The binder covers a surface of Lipoprotein, from Photobacterium, where short helical stretches meet strands and loops, and where charged and polar side chains mingle with a few greasy ones. The target sequence may be just one domain of the protein.

Target: MALIIGCSDVVNEHYDNYTDAVQAGLFERGWLPGILPDSATEIHASNQLDKNTAEGYFHLPEQALTEFISRLTPVADQAASDASPQTSNNGKSFQYFINNDIWTFTIYDNGNVSYTLKQTDTSNNK

Starting binder: NSMSMEEFIEKLEEYKNGSPEEREILKRELAPNARNVRRDVKQGKAEGLSDEEKEEVLELIKEILQ

The predicted pose of the binder on its target:
């Protein structure tokens, strides 16, 4: 019997583009926020149903980056450092808060975006 | 979208008993609040639900979020 312990409530989804993700209900189910540009491609979502968390990544064309960033809040004291020419390890982190969701986006110069979803703890929210 | 816990549970009952078409409509309606309700139930904020009802709610929410 194969070992299957690590696959309980994780759902992995991949869509070539924004329209496919919309039609599959990814945004309606709350696994990505509606502020995502409709030019997003190669959307990969790994959703942990039991923990109310998620992570994933997608790609944005260059012309969408400024508008997307304008919808987000920069992380305080985040230092932008020059990346080496070969890789984009100098991601800039931004957050988006909606309802009890905390979205963190790390945006790279080449248009790649990684993200995480966490929820606020309502018992700590006085 | 601020659906109360009580309203969510009522619509979850409709979802459970619904036709396939009704379940799809309700799934889309319930999904935006489902993660918040799950968190609240796990934190003991679902007064009036038995342990059995809480387990059922949690399983239905998992179905909705898939």

All structures here are computed, and each change in binding reflects how a prediction rates that variant's interface, with nothing measured. Every variant is made from the current lead and compared with it. The first lead is the starting binder, which the prediction cannot place reliably on the target.

What happens when the binder's Arg39, in helix 2, is changed to Gln? Predicted binding stays about the same, and the edit is dropped. The shorter, neutral side chain only grazes the target's Asn52 and Gln119.

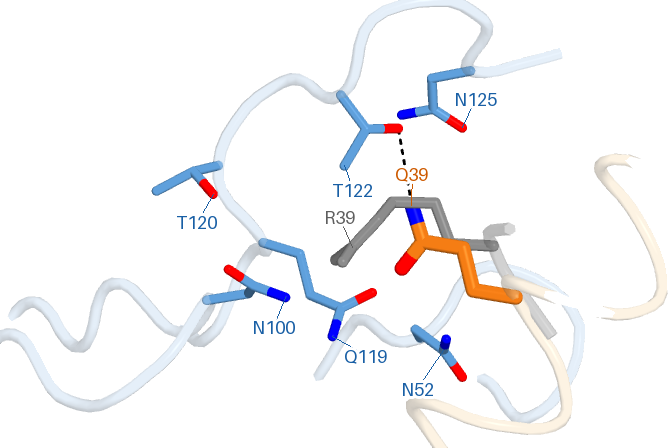
Arg39 to Gln near the target's Asn52, Asn100 and Gln119, with the old side chain gray, the new one orange and target residues blue. Dashes in these pictures mark polar contacts in a single prediction; the discussion ignores those that don't recur across predictions.

How does Arg35 to Ala, also in helix 2, fare? It comes out behind in the prediction. Neither version has a dependable pose, but the edit is made alone, so something about arginine, perhaps its reach or charge, seems useful here.

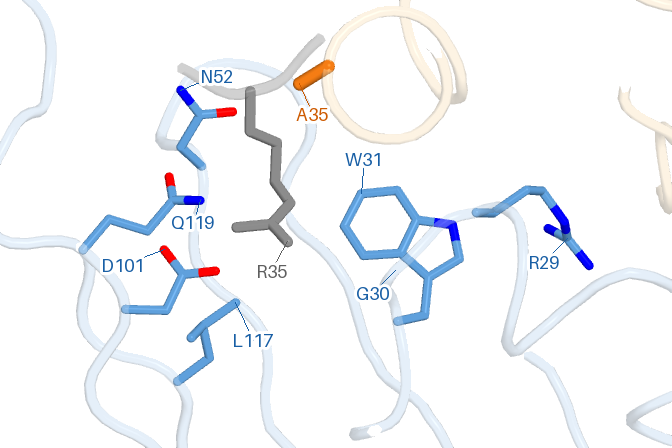
Arg35 to Ala, with the target's Trp31, Asn52 and Asp101.

What about Ala31 to His together with Arg35 to Ile? This variant is expected to be a weaker binder. Both edits are in helix 2, and with the placement still uncertain, their effects cannot be separated.

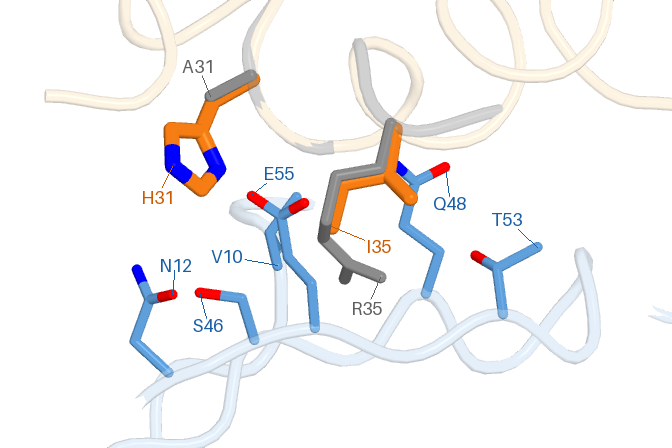
Ala31 to His and Arg35 to Ile near the target's Ser46, Gln48 and Thr53, with the old binder laid onto the new pose.

Suppose Ala31 goes to Glu and the binder's terminal Gln66 to Pro? The modelled interaction gets weaker. One edit adds negative charge and the other stiffens the tail, but no reliable contacts show which matters.

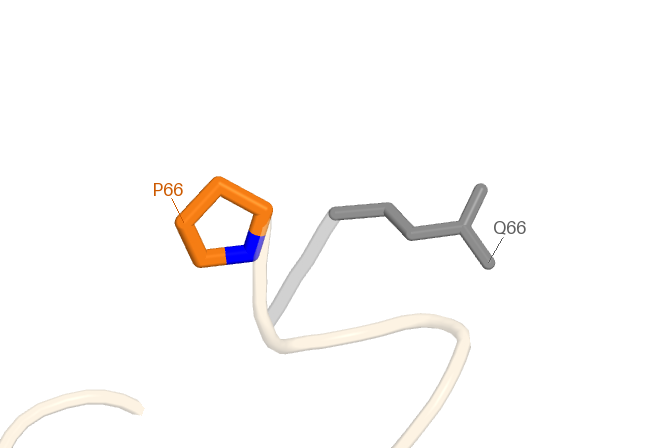
Gln66 to Pro, with the old binder laid onto the new pose and no target residue near enough to draw.

What comes of Pro32 to Arg with Arg35 to Tyr? The pair is predicted to bind worse, again without a settled pose. An arginine one helical turn earlier apparently does not make up for the one removed.

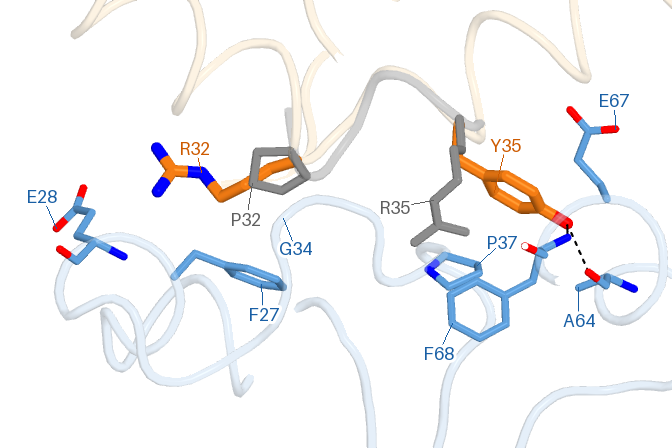
Pro32 to Arg and Arg35 to Tyr near the target's Phe27, Glu28 and Glu67, with the old binder laid onto the new pose.

And Arg39 to Thr combined with Lys62 to Tyr, in helix 3? These edits are predicted to destabilize the complex. Both remove positive charge, though the uncertain placement leaves the cause open.

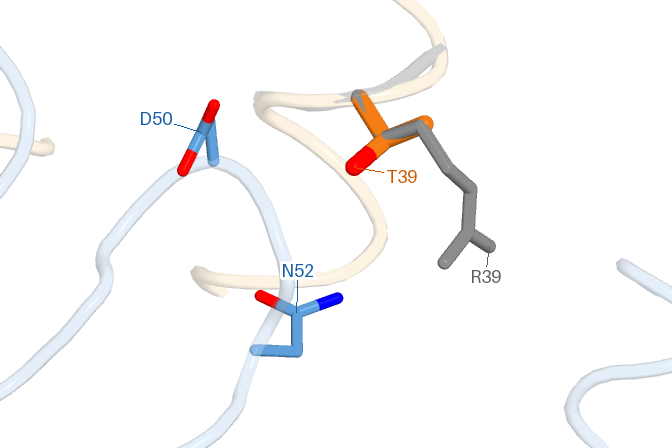
Arg39 to Thr near the target's Asp50 and Asn52, with the old binder laid onto the new pose.

How does helix 3 take Lys62 to Arg and Leu65 to Tyr? The variant falls behind in the prediction. The charge is kept while leucine gives way to a larger polar ring, and there are no trustworthy contacts to explain the loss.

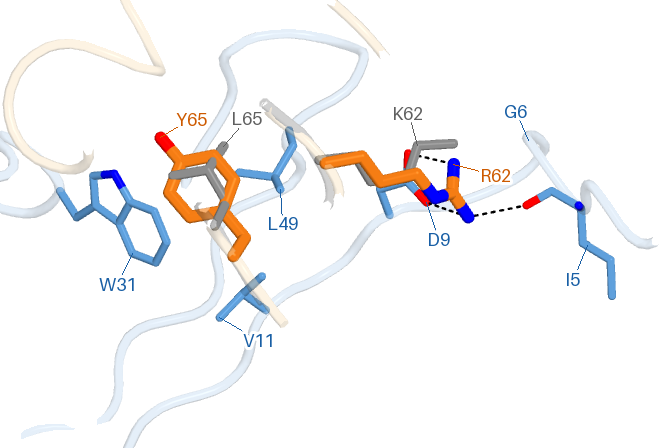
Lys62 to Arg and Leu65 to Tyr near the target's Asp9, Trp31 and Leu49, with the old binder laid onto the new pose.

What does Arg28 to Ser do in helix 2? The modelled interaction is essentially unchanged. A small hydroxyl side chain leaves the binder as hard to place as the long, charged one does.

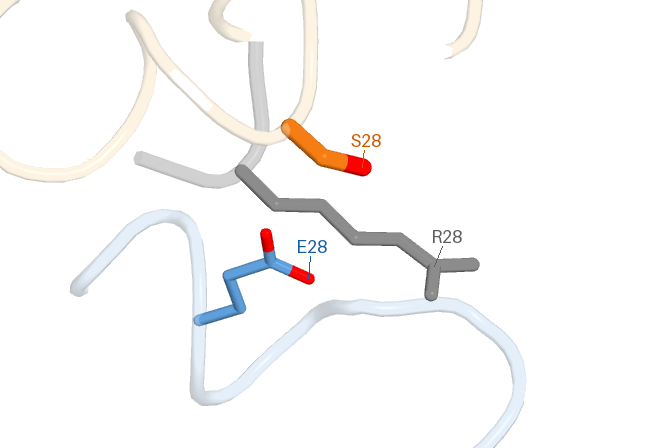
The binder's Arg28 to Ser, beside the target's Glu28.

What if Gln43, in helix 2, goes to Glu and Lys62 to Asn? A weaker binder is expected. Both edits make the binder more negative, which may suit this partly acidic surface poorly, but no firm pose supports that guess.

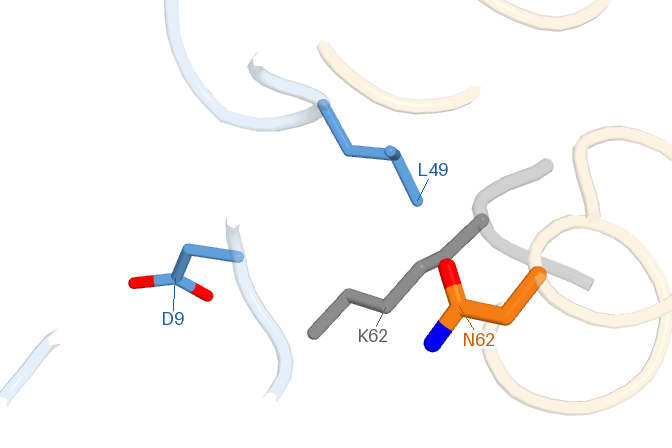
Lys62 to Asn, with the target's Asp9 and Leu49.

How does Arg39 to Leu compare? It comes out level in the prediction and remains unplaced. Like glutamine, a greasy side chain makes little difference here, and the starting binder is still the current lead.

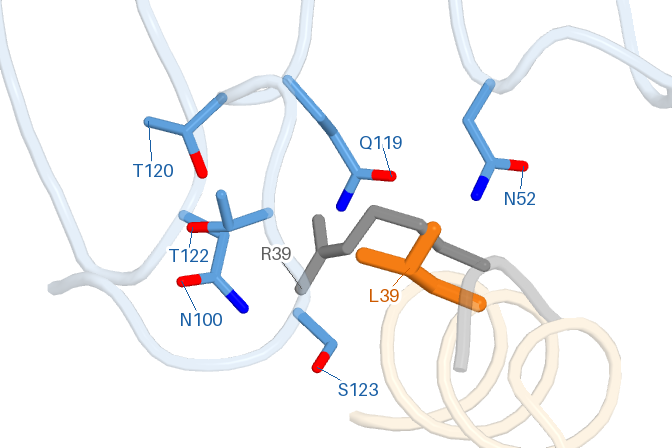
Arg39 to Leu, with the target's Asn100, Gln119 and Thr120.

What follows from Arg35 to Val and Arg38 to Phe? Binding is predicted to be worse. Helix 2 trades charged groups for hydrophobic ones and finds no definite pose. Every variant lacking Arg35 has lost ground, though only the alanine isolates that position.

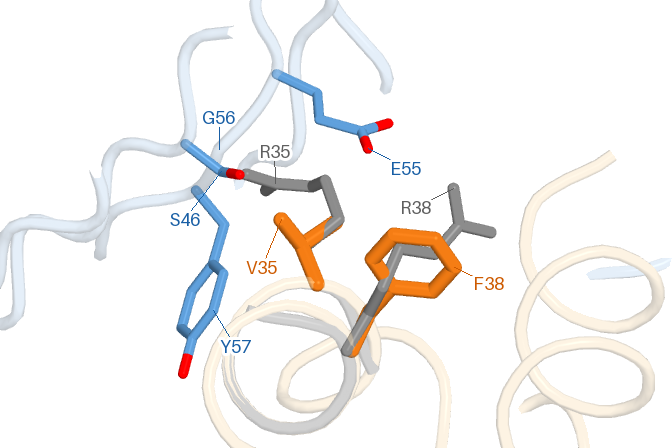
Arg35 to Val and Arg38 to Phe near the target's Ser46, Glu55 and Tyr57, with the old binder laid onto the new pose.

What happens with Arg28 to His? The variant is predicted to bind far better and becomes the current lead. The binder now has a defined pose, in which its His28 hydrogen-bonds to the target's Glu28 and packs against it. Arginine and serine can also donate hydrogen bonds, so the likely advantage is the ring's shape and reach, which allow bonding and packing together.

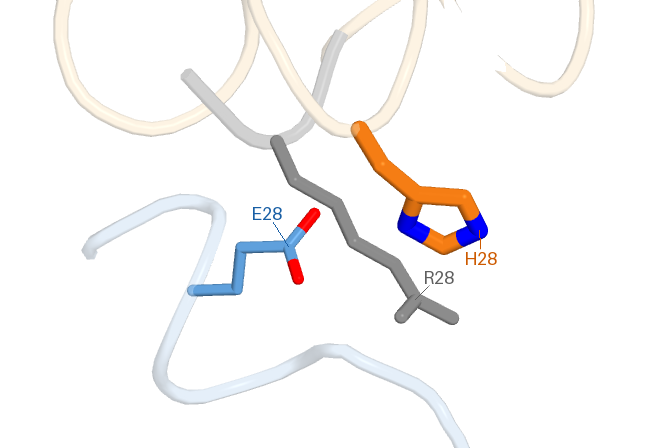
The binder's Arg28 to His, beside the target's Glu28.

What do Ile64 to Val, in helix 3, and Gln66 to Arg do together? They are predicted to stabilize the complex, and both are carried forward. Val64 just brushes the target's Arg29, as isoleucine did. Gln66 lay against the target's Leu49, while the longer Arg66 also reaches its Val11. That wider packing is a plausible cause, though neither edit is tested alone.

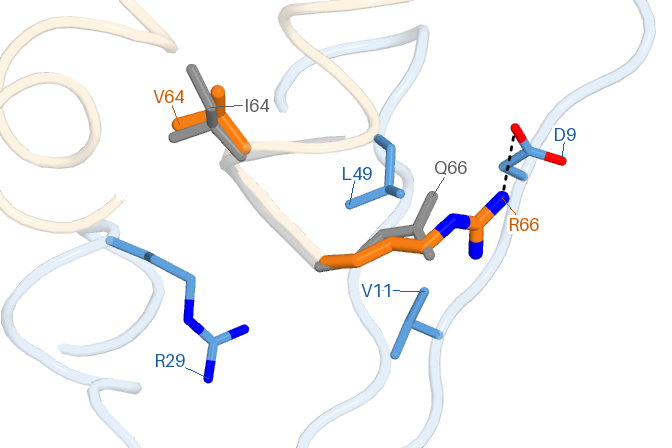
Ile64 to Val and Gln66 to Arg, with the target's Val11, Arg29 and Leu49.

How does Arg39 to Lys fare in this setting? Predicted binding hardly moves, so arginine stays. Lysine keeps the hydrogen bond to the backbone of the target's Thr120 but gives up packing against its Asn100 and Gln119. Meanwhile the binder's Lys42 gains a hydrogen bond to the backbone of the target's Asp50, perhaps offsetting the loss.

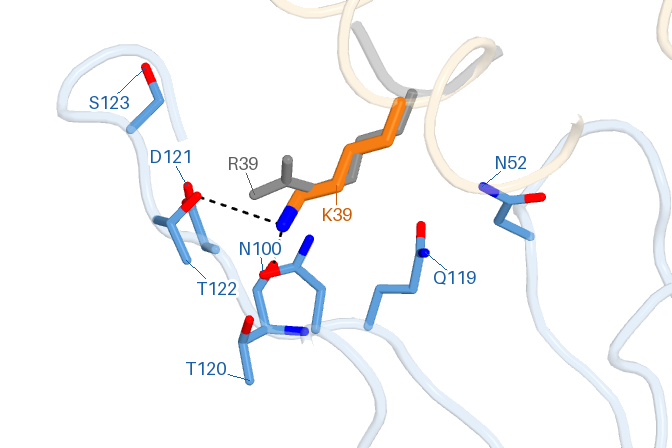
Arg39 to Lys, with the target's Asn100, Gln119 and Thr120.

What about Leu65 to Phe? The modelled interaction gets much weaker, and the edit is discarded. The binder's Leu65 rests against the target's Trp31 and uses its own backbone to hydrogen-bond to the target's Arg29 and Trp31. With phenylalanine, the pose is no longer reliable. A broad, rigid ring probably cannot fit while holding the backbone where those bonds form.

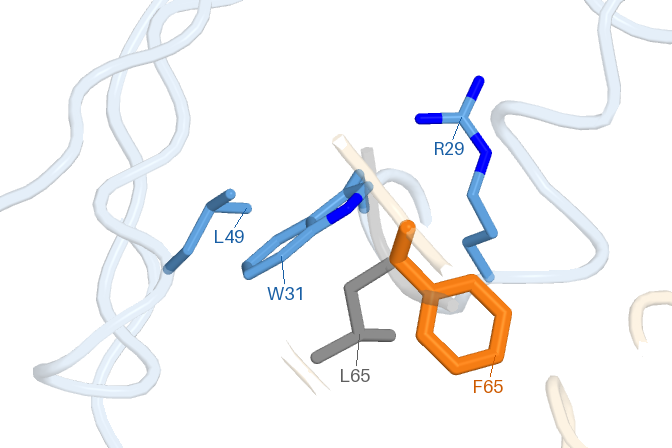
Leu65 to Phe near the target's Arg29, Trp31 and Leu49, with the variant laid onto the earlier design's pose.

Suppose Arg38 goes to Met and Gly48, in a binder loop, to His? This variant comes out ahead in the prediction and becomes the current lead. Arg38 hydrogen-bonded to the backbone of the target's Leu49 and Asp50 and packed against Asp50, whereas Met38 lies against the target's Asn52. The binder's Arg35 trades a hydrogen bond to the target's Gly30 backbone for one to Asn52, and its Lys42 bonds to the Asp50 backbone. Position 48 makes no lasting contact either way. The rearrangement around Asn52 may explain the gain, but neither edit can be given sole credit.

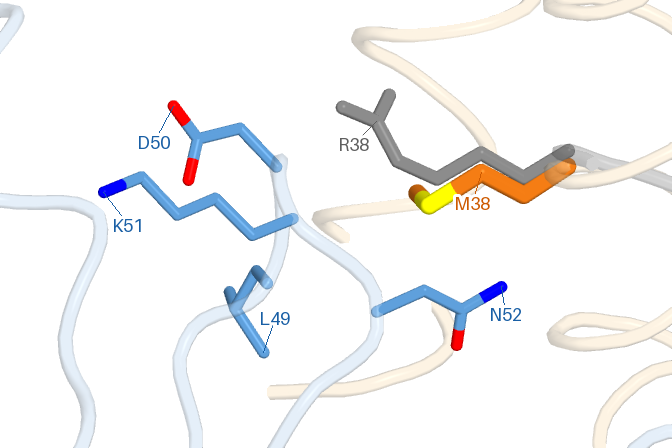
Arg38 to Met, with the target's Leu49, Asp50 and Asn52.

What results from Pro32 to His with Leu65 to Arg? The variant is expected to be a much weaker binder and is dropped. His32 loses proline's packing against the target's Glu28, and the binder's Ala31 loses that contact too. Arg65 stays against the target's Trp31 and adds hydrogen bonds to its Asn52 and the backbone of its Leu49 and Lys51, but lets go of its Arg29. The binder's Arg35 also loses its packing with Trp31 and its bond to Asn52, bonding to the Gly30 backbone instead. The new contacts apparently cannot repay these losses, and either edit could be responsible.

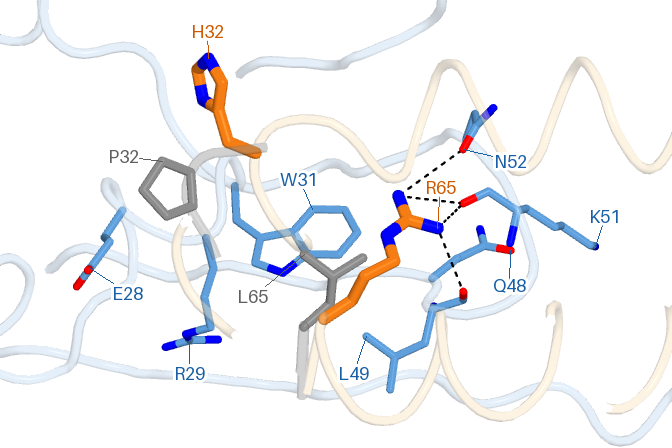
Pro32 to His and Leu65 to Arg, with the target's Glu28, Arg29, Trp31 and Asn52.

How do Tyr15 to Phe, in helix 1, and Arg39 to Gln fare? The prediction puts them about even with the current lead, so neither is kept. Position 15 has no steady contact before or after. Gln39 still packs against the target's Gln119, gives up Asn100 and Thr120, and hydrogen-bonds to Asn52, while the binder's Arg35 regains its bond to the target's Gly30 backbone. It looks like an even exchange.

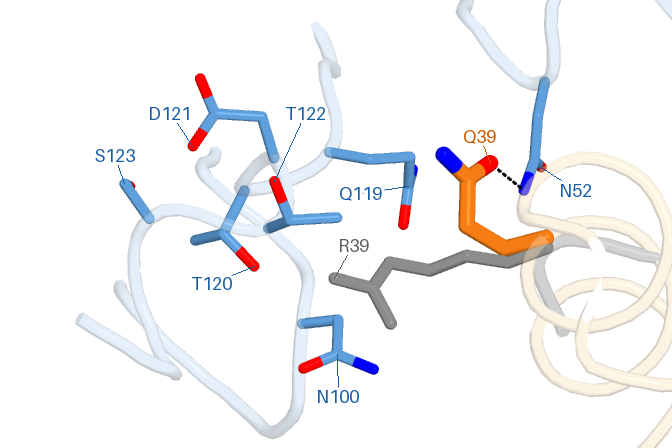
Arg39 to Gln, with the target's Asn52, Gln119 and Thr120.

The best design overall carries Arg28 to His, Arg38 to Met, Gly48 to His, Ile64 to Val and Gln66 to Arg. It is predicted to bind far better than the starting binder, with a confidently modelled interface.

Final binder: NSMSMEEFIEKLEEYKNGSPEEREILKHELAPNARNVMRDVKQGKAEHLSDEEKEEVLELIKEVLR

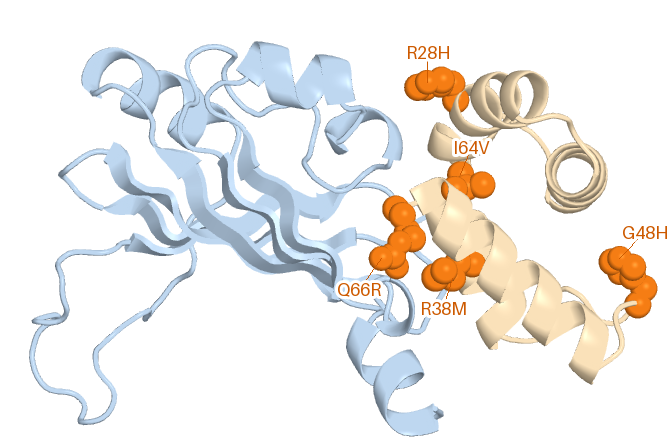
The final complex, with the target pale blue, the binder pale orange and side chains that differ from the start as orange spheres.

The predictions favor a binder that meets this target with helix 2 and the end of helix 3. On helix 2, they favor histidine at 28, with Ala31 and Pro32 packing beside it against the target's Glu28. They favor arginine at 35, which lies across the target's Gly30, Trp31 and Leu117, hydrogen-bonds to its Asn52 and forms a salt bridge with its Asp101. Methionine at 38 suits the target's Asn52, though it arrives paired with another edit, and the binder's Lys42 bonds to the target's Asp50 backbone. Position 39 touches the target but tolerates several side chains.

At the binder's end, the predictions favor leucine at 65, against the target's Arg29 and Trp31. Lys62 pairs with the target's Asp9, and the long Arg66 covers its Val11 and Leu49, though neither position is tested alone. The predictions argue against removing Arg35, putting an aromatic ring at 65, or accepting new hydrogen bonds at the cost of the packing around the target's Glu28, Arg29 and Trp31.